Designing a minibinder against a DUF4279 domain-containing protein

The target was a DUF4279 domain-containing protein from Betaproteobacteria.

Target sequence: MQPSVRYDDEYATCVSTFVWLRVMSETLEPDSVTRRLHVQPTRTQLRGALPAPNSKYPYKYSGWFLESDGQVQSRDARRHLDWLLSQLTGKGKVFAELMAEGNKVDVCCKWESVGQGGPLLSPPQLEGLAQLGLELWFDVYFAGQDGVV

Starting binder sequence: GRRRAPRRRVRLRFRVDDDPDDGSPRASRLVTLRVYEVDEDGRSRLIAYAAGLPLAEIAQAKNVFELIQLAIRNSTRPPVDPDELDDFEDER

Predicted structure:
Amino acid sequence: MQPSVRYDDEYATCVSTFVWLRVMSETLEPDSVTRRLHVQPTRTQLRGALPAPNSKYPYKYSGWFLESDGQVQSRDARRHLDWLLSQLTGKGKVFAELMAEGNKVDVCCKWESVGQGGPLLSPPQLEGLAQLGLELWFDVYFAGQDGVV
Amino acid sequence: GRRRAPRRRVRLRFRVDDDPDDGSPRASRLVTLRVYEVDEDGRSRLIAYAAGLPLAEIAQAKNVFELIQLAIRNSTRPPVDPDELDDFEDER
Repeated sequence: MQPSVRYDDEYATCVSTFVWLRVMSETLEPDSVTRRLHVQPTRTQLRGALPAPNSKYPYKYSGWFLESDGQVQSRDARRHLDWLLSQLTGKGKVFAELMAEGNKVDVCCKWESVGQGGPLLSPPQLEGLAQLGLELWFDVYFAGQDGVV
Repeated sequence: GRRRAPRRRVRLRFRVDDDPDDGSPRASRLVTLRVYEVDEDGRSRLIAYAAGLPLAEIAQAKNVFELIQLAIRNSTRPPVDPDELDDFEDER
């Protein structure tokens, strides 16, 4: 029984959506984040490594990422955020410490749509992020079906 | 044939401001919104900056599009040296 949120997992104009926590800096050691959070990342990167063999530019920052992609199947960004928040319960002090050490710590949401609307919002997700001290970025792709140019 | 509309890419930054030192209650948390338009090269241009918004007001928005509109309606000049223009990363 879902006490506070009714999801729209089949949100009509959403092509795809997912969220991720990121921790990034020039000096970050990704394994340290794993140990401090007691959470396995879905992806890490090291400053100076190439994103792919034929990439033009190396990563500017080391990074630790926890991504809902592959973990949550929904067109409702709120379900992705709720999953992420559930993985991070009680970790706000660790995030504050990581930020004080010079790391960028935030949550991102990718949203791709074929029409009007956008990621649904409701108070529990915003309040959860605020309590963890995490800022939220939406990276939104609008693909207009009506051909507006 | 029908011409495909260019894909528009927008970024919205939602940030809860630090607690004020003046003893304000936690229920008065304030939010800063930044809206960016992103070009084909992945370069971001700030198009709206709205600070000092009550979290309770932001939490009533139904979707991100409403937050983008709210930020545009309340937009003011950003600080002279915005603190995050270069830290946005495109890659996952």

All structures and binding outcomes here were predicted by computer, and none was measured in an experiment.

The first variant, R7E+A59E+F88V+E89L, was predicted to interact more weakly than the starting binder. Binder R7, in a loop, had formed a salt bridge with target E112, which glutamate could not do. Binder F88 had rested on target W137 and D139, whereas the smaller valine lay against target R22, and L89 took up the contact with W137. The lost charge pair and aromatic ring were both plausible costs.

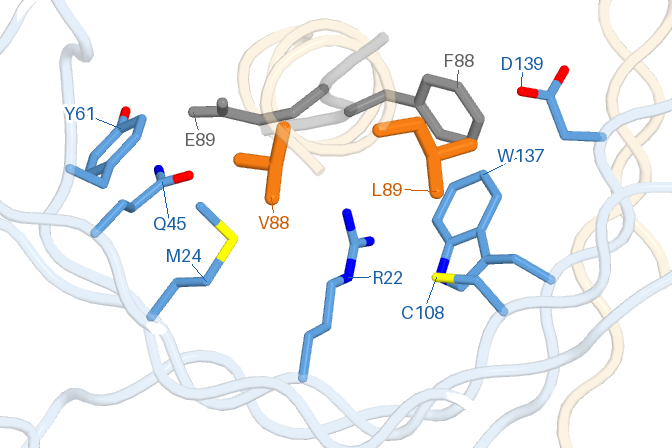
F88V and E89L near target R22, C108, W137 and D139, with old side chains gray, new ones orange and target residues blue. Dashes in these pictures mark polar contacts in a single prediction; the text counts only contacts that most of the models share.

Introduced into the starting binder, A5G+R9K was neutral for predicted binding. Binder position 9 sat in the second strand, which paired with a target strand through backbone hydrogen bonds. Lysine stayed against target Y141 but lost arginine's hydrogen bond to it and the salt bridge to target D139, so those links seemed dispensable. G5 gave up only a faint contact.

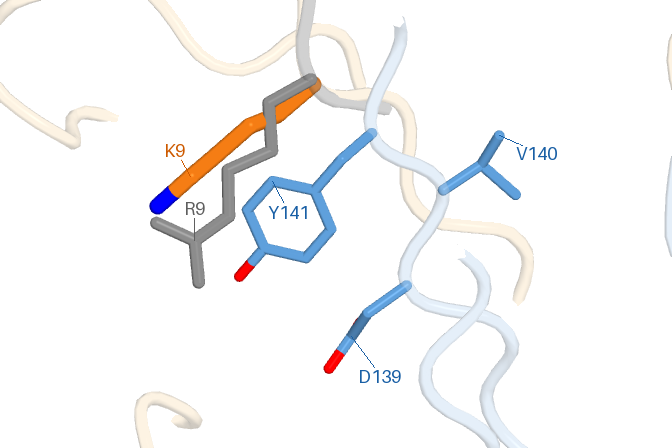
R9K beside target D139, V140 and Y141.

With R3Y+L12W+A61K+D87Y, the modelled association deteriorated sharply. Binder L12, midway along the pairing strand, had both touched target F138 and hydrogen-bonded to its backbone. Tryptophan kept only the packing, and neighboring R11 lost its salt bridge to target D139. The bulky ring may have pushed the strands apart, although it was not tested alone.

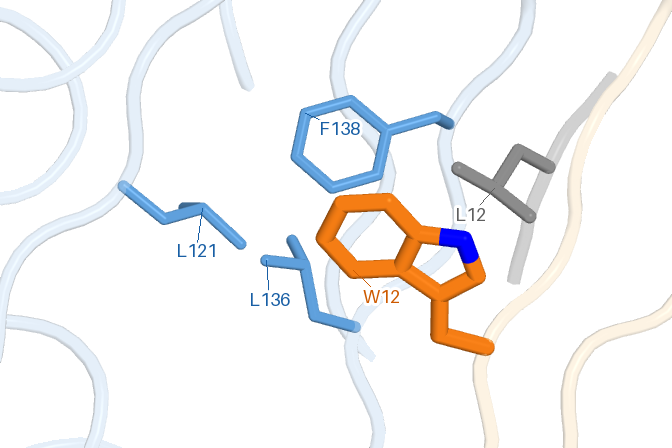
L12W near target L121, L136 and F138, with the old binder laid onto the new pose.

Bearing R15K+R29E+K62W+F88W, the binder was predicted to bind less strongly. In a binder loop, W62 lost the backbone hydrogen bond that K62 had made with target L121. E29 lost a light contact with the target helix at A130, where nearby E127 might have repelled it. K15 stayed on target E135, and W88 leaned on target R22, C108 and W137 but left D139.

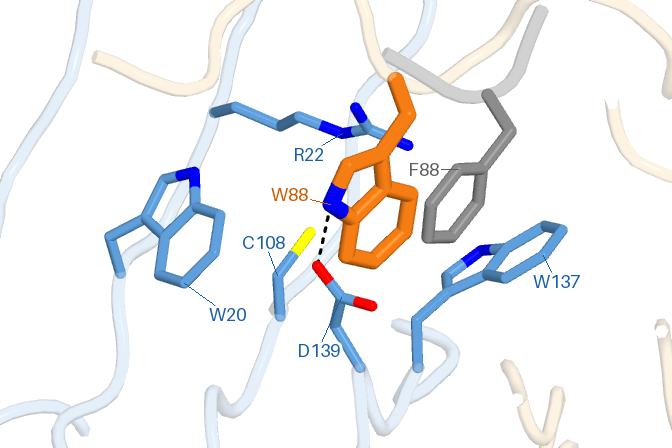
F88W among target W20, R22, C108, W137 and D139.

Predicted binding placed F14I+R29Y above the starting binder, and it became the working design. In the pairing strand, I14 kept the backbone bond to target L136 and traded contact with target L126 for F138, while binder V16 picked up L126. On the third strand, Y29 settled against target E127 and A130. Isoleucine favors strands and may have fitted this hydrophobic patch better, even though several contacts with target L121 disappeared.

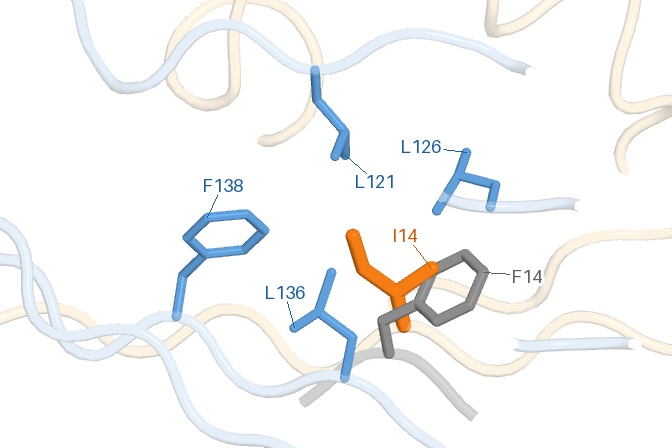
F14I amid target L121, L126, L136 and F138.

The L12H+V16L variant lost a great deal of predicted strength against the working design, and no reliable binding arrangement emerged. Binder L12 had lain on target F138, and V16 on target L126 and A130. Placing polar histidine against that greasy surface seemed the likelier problem, but without a trustworthy structure this remained a guess.

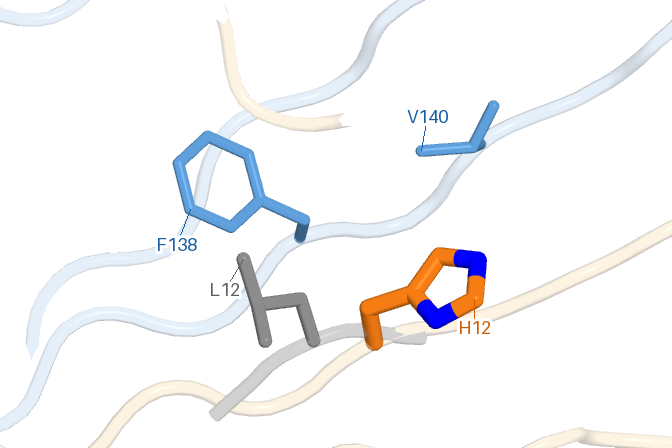
L12H near target F138 and V140.

R2L+R9D was a neutral change for modelled binding. Binder position 2 had no steady contact either way. D9 lost arginine's links to target D139 and Y141, and binder R8 lost its backbone bond to target F142. New contacts, including a salt bridge from binder D86 to target R22, may have compensated. Even a charge reversal was tolerated at position 9.

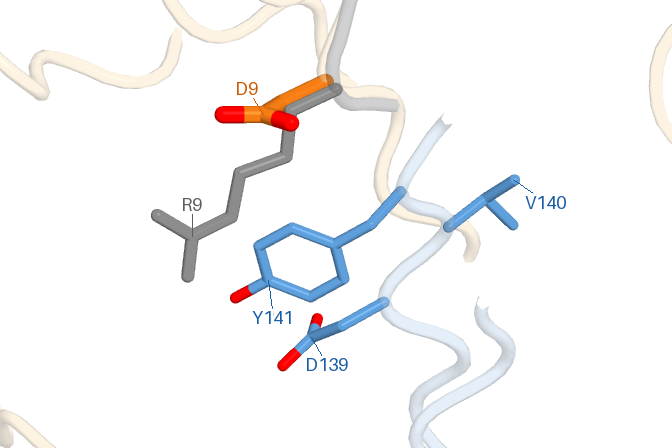
R9D beside target D139, V140 and Y141.

With R7N+R13E+F88M+R92K, the predicted association became much weaker. In the pairing strand, R13 had formed a salt bridge with target E135, and glutamate put like charges together instead. The binder's terminal R92 had touched target F18 and W20 and paired with target E67 and D69, while lysine held none of these. N7 only grazed the target, and M88 shifted from target R22 to M24. The damage could not be assigned to one change.

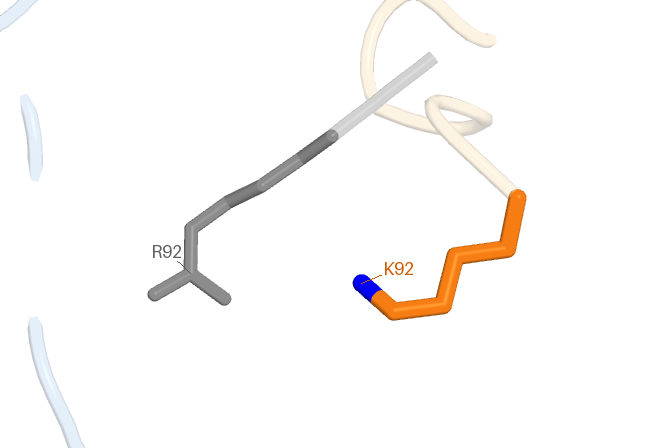
R92K with the old binder laid onto the new pose and no target residue close enough to draw.

Carrying Y29R+L33I+K62E+I72K, the binder had about the same predicted strength. The restored R29 lay on target E127 and A130, as tyrosine had, and added a salt bridge to E127. Binder positions 33 and 72 made no steady contact, and 62 remained marginal. Tyrosine therefore looked unnecessary at 29, hinting that F14I had mattered more in the earlier gain.

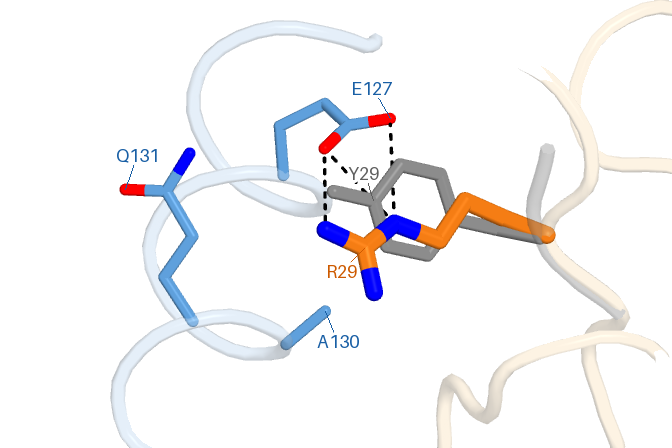
Y29R facing target E127, A130 and Q131.

R8Q+V16F+K62G+N63S ranked above the working design in predicted binding and replaced it. At the end of the pairing strand, F16 reached target L129 as well as L126 and A130, covering more of the hydrophobic helix face. G62 restored the backbone bond to target L121, perhaps because glycine let the loop bend more freely. Q8 kept its backbone bond to target F142, and S63 sat more loosely than asparagine had. No variant separated the four contributions.

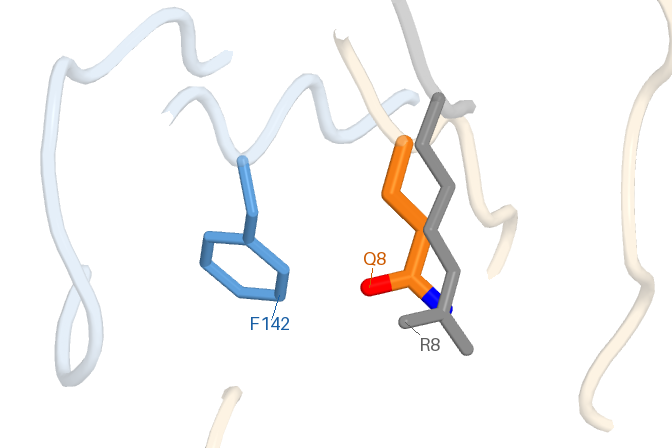
R8Q beside target F142.

The interaction made by L12V+R13L kept the predicted strength of the new working design. V12 no longer packed on target F138 but retained the backbone bond, suggesting that a small hydrophobic residue sufficed. L13 lost the salt bridge to target E135 yet lay against both E135 and W137. A positive charge was apparently optional there.

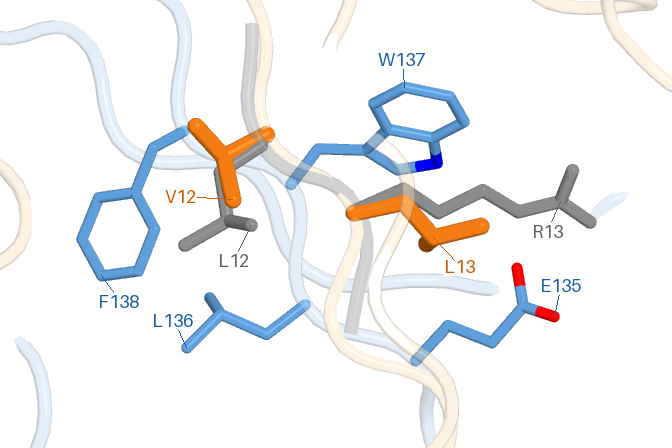
R13L and L12V along target E135, L136, W137 and F138.

R4Y+F16G was a setback for predicted binding. Binder R4, in the early loop, had formed a salt bridge with target D146, and tyrosine found no steady partner. Glycine at 16 gave up all packing on target L126, L129 and A130. Uncovering that hydrophobic patch was a plausible cause, though the lost charge pair may have contributed.

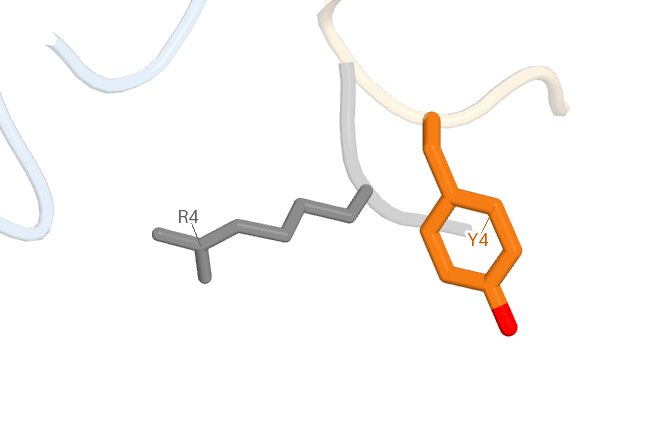
R4Y with the old binder laid onto the new pose and no target residue near enough to show.

With R9F+L67W, the computed association weakened greatly. F9 left target D139 and Y141 for F142 and made a backbone bond to target V140, which suggested that the strand had shifted. In the binder's second helix, L67 had only brushed target L121, whereas tryptophan pressed against target L121, L126 and F138. Since position 9 had tolerated losing its contacts before, crowding by W67 was a reasonable suspect, as was the new ring at 9.

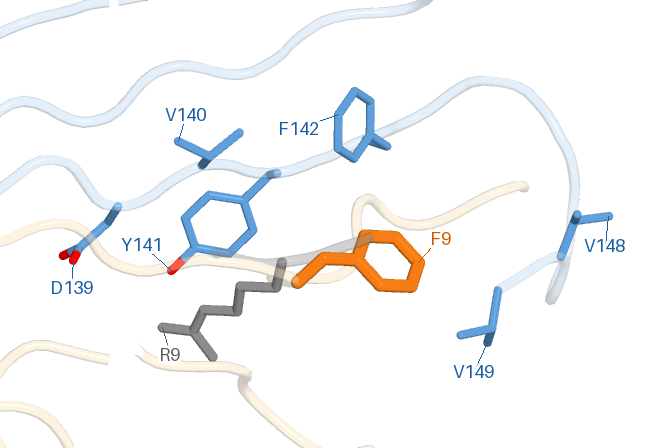
R9F near target D139, V140, Y141 and F142.

Bearing R2T+D86N, the binder was expected to bind about as strongly as before. T2 lost arginine's hydrogen bond to the backbone of target D146, and N86 lost salt bridges to target R22 and K104. These polar contacts, near the two ends of the binder, appeared to contribute little, perhaps because water competed for them.

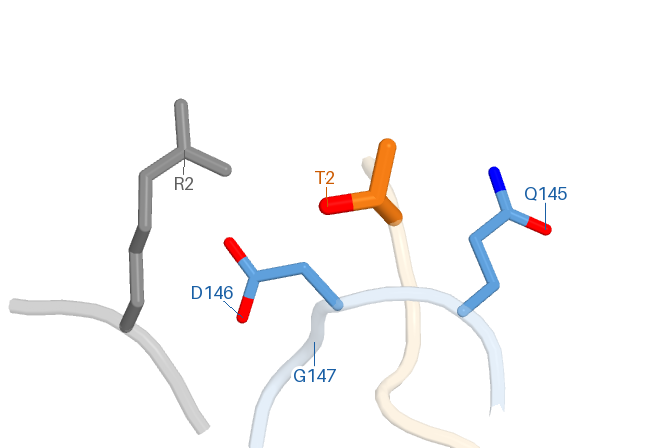
R2T near target Q145, D146 and G147, with the old binder laid onto the new pose.

Predicted binding put R4Y+I14Y+L55Y+L67Y far below the working design. Y4 again lost target D146. Y14 kept its backbone bond to target L136 but exchanged F138 for L126, as the original phenylalanine had been placed. In the binder's helices, Y55 kept target L126 but left E127, and Y67 reached target L121 and F138. Three large rings with polar hydroxyls may have overfilled one hydrophobic patch.

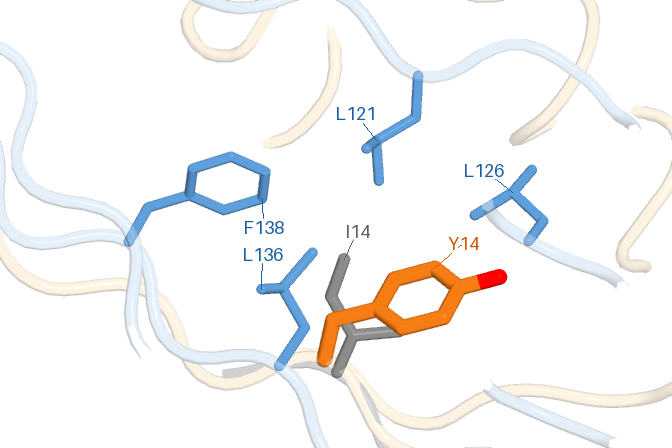
I14Y amid target L121, L126, L136 and F138.

The P6G+I72K variant held the working design's predicted strength. Binder position 6 only skimmed target F142, A143 and G144 with either residue, and position 72 again made no steady contact. Neither seemed to carry much of the interface.

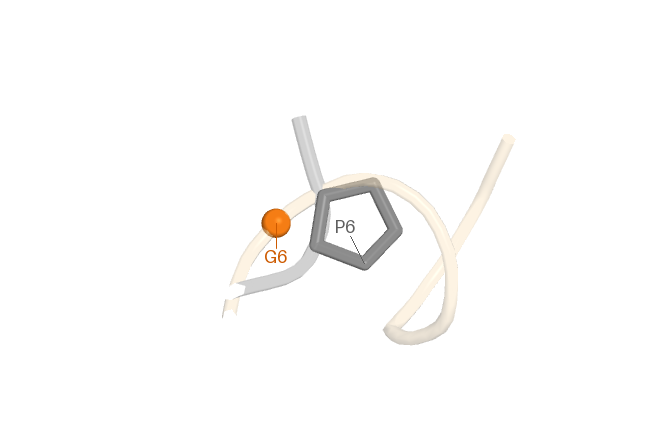
P6G, with no target residue close enough to draw.

R7E+R13P+F16Y+I68G was a large setback for predicted binding and gave no dependable complex. Binder R7 had paired with target E112, R13 with target E135, and F16 had covered the target helix, while I68 had just grazed target F142. Proline could have broken the pairing strand, and glycine could have loosened the second helix, but these were inferences from chemistry alone.

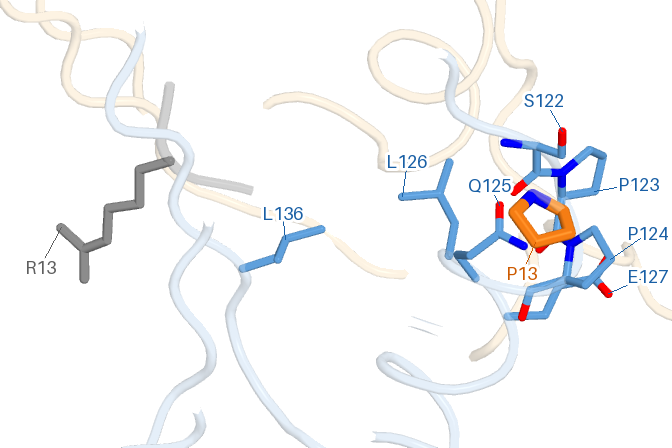
R13P near target P123, L126, E127 and L136, with the variant laid onto the earlier design's pose.

The best design carried F14I+R29Y and R8Q+V16F+K62G+N63S. It was predicted to bind far better than the starting binder, with a confidently modelled interface.

Final binder sequence: GRRRAPRQRVRLRIRFDDDPDDGSPRASYLVTLRVYEVDEDGRSRLIAYAAGLPLAEIAQAGSVFELIQLAIRNSTRPPVDPDELDDFEDER

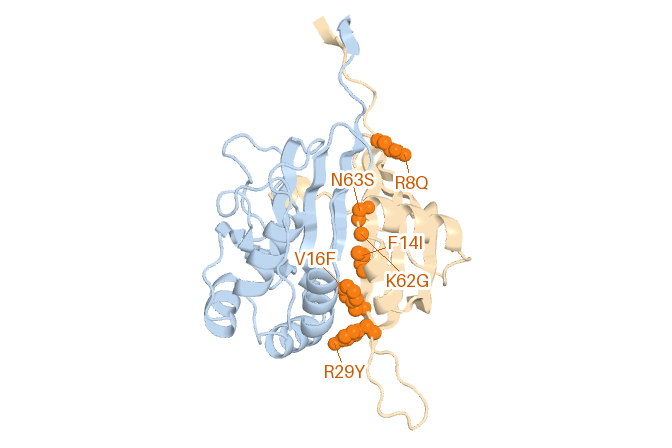
The final complex, with the target pale blue, the binder pale orange and side chains that differ from the start as orange spheres.

Overall, the predictions favored an intact strand in which binder positions 8, 10, 12 and 14 paired with the backbone of target F142, V140, F138 and L136. They favored compact hydrophobic side chains at 12 (leucine or valine) and 14 (isoleucine), and phenylalanine at 16 against target L126, L129 and A130. Glycine at binder 62 and valine at 64 accompanied backbone bonds to target L121 and P119. Binder R4, R7, F88 and R92 looked worth keeping, since every variant replacing them fared worse, though always alongside other changes. Positions 2, 6, 9, 72 and 86 were more forgiving, and 29 accepted tyrosine or arginine.

The predictions disfavored variants with tryptophan or histidine at binder position 12, large rings at 67, tyrosine at 14, glycine at 16, proline in the pairing strand, or glutamate at 7 or 13 near the target's own acids. A well-fitted hydrophobic patch beside the paired strands appeared to matter more than many of the salt bridges around it.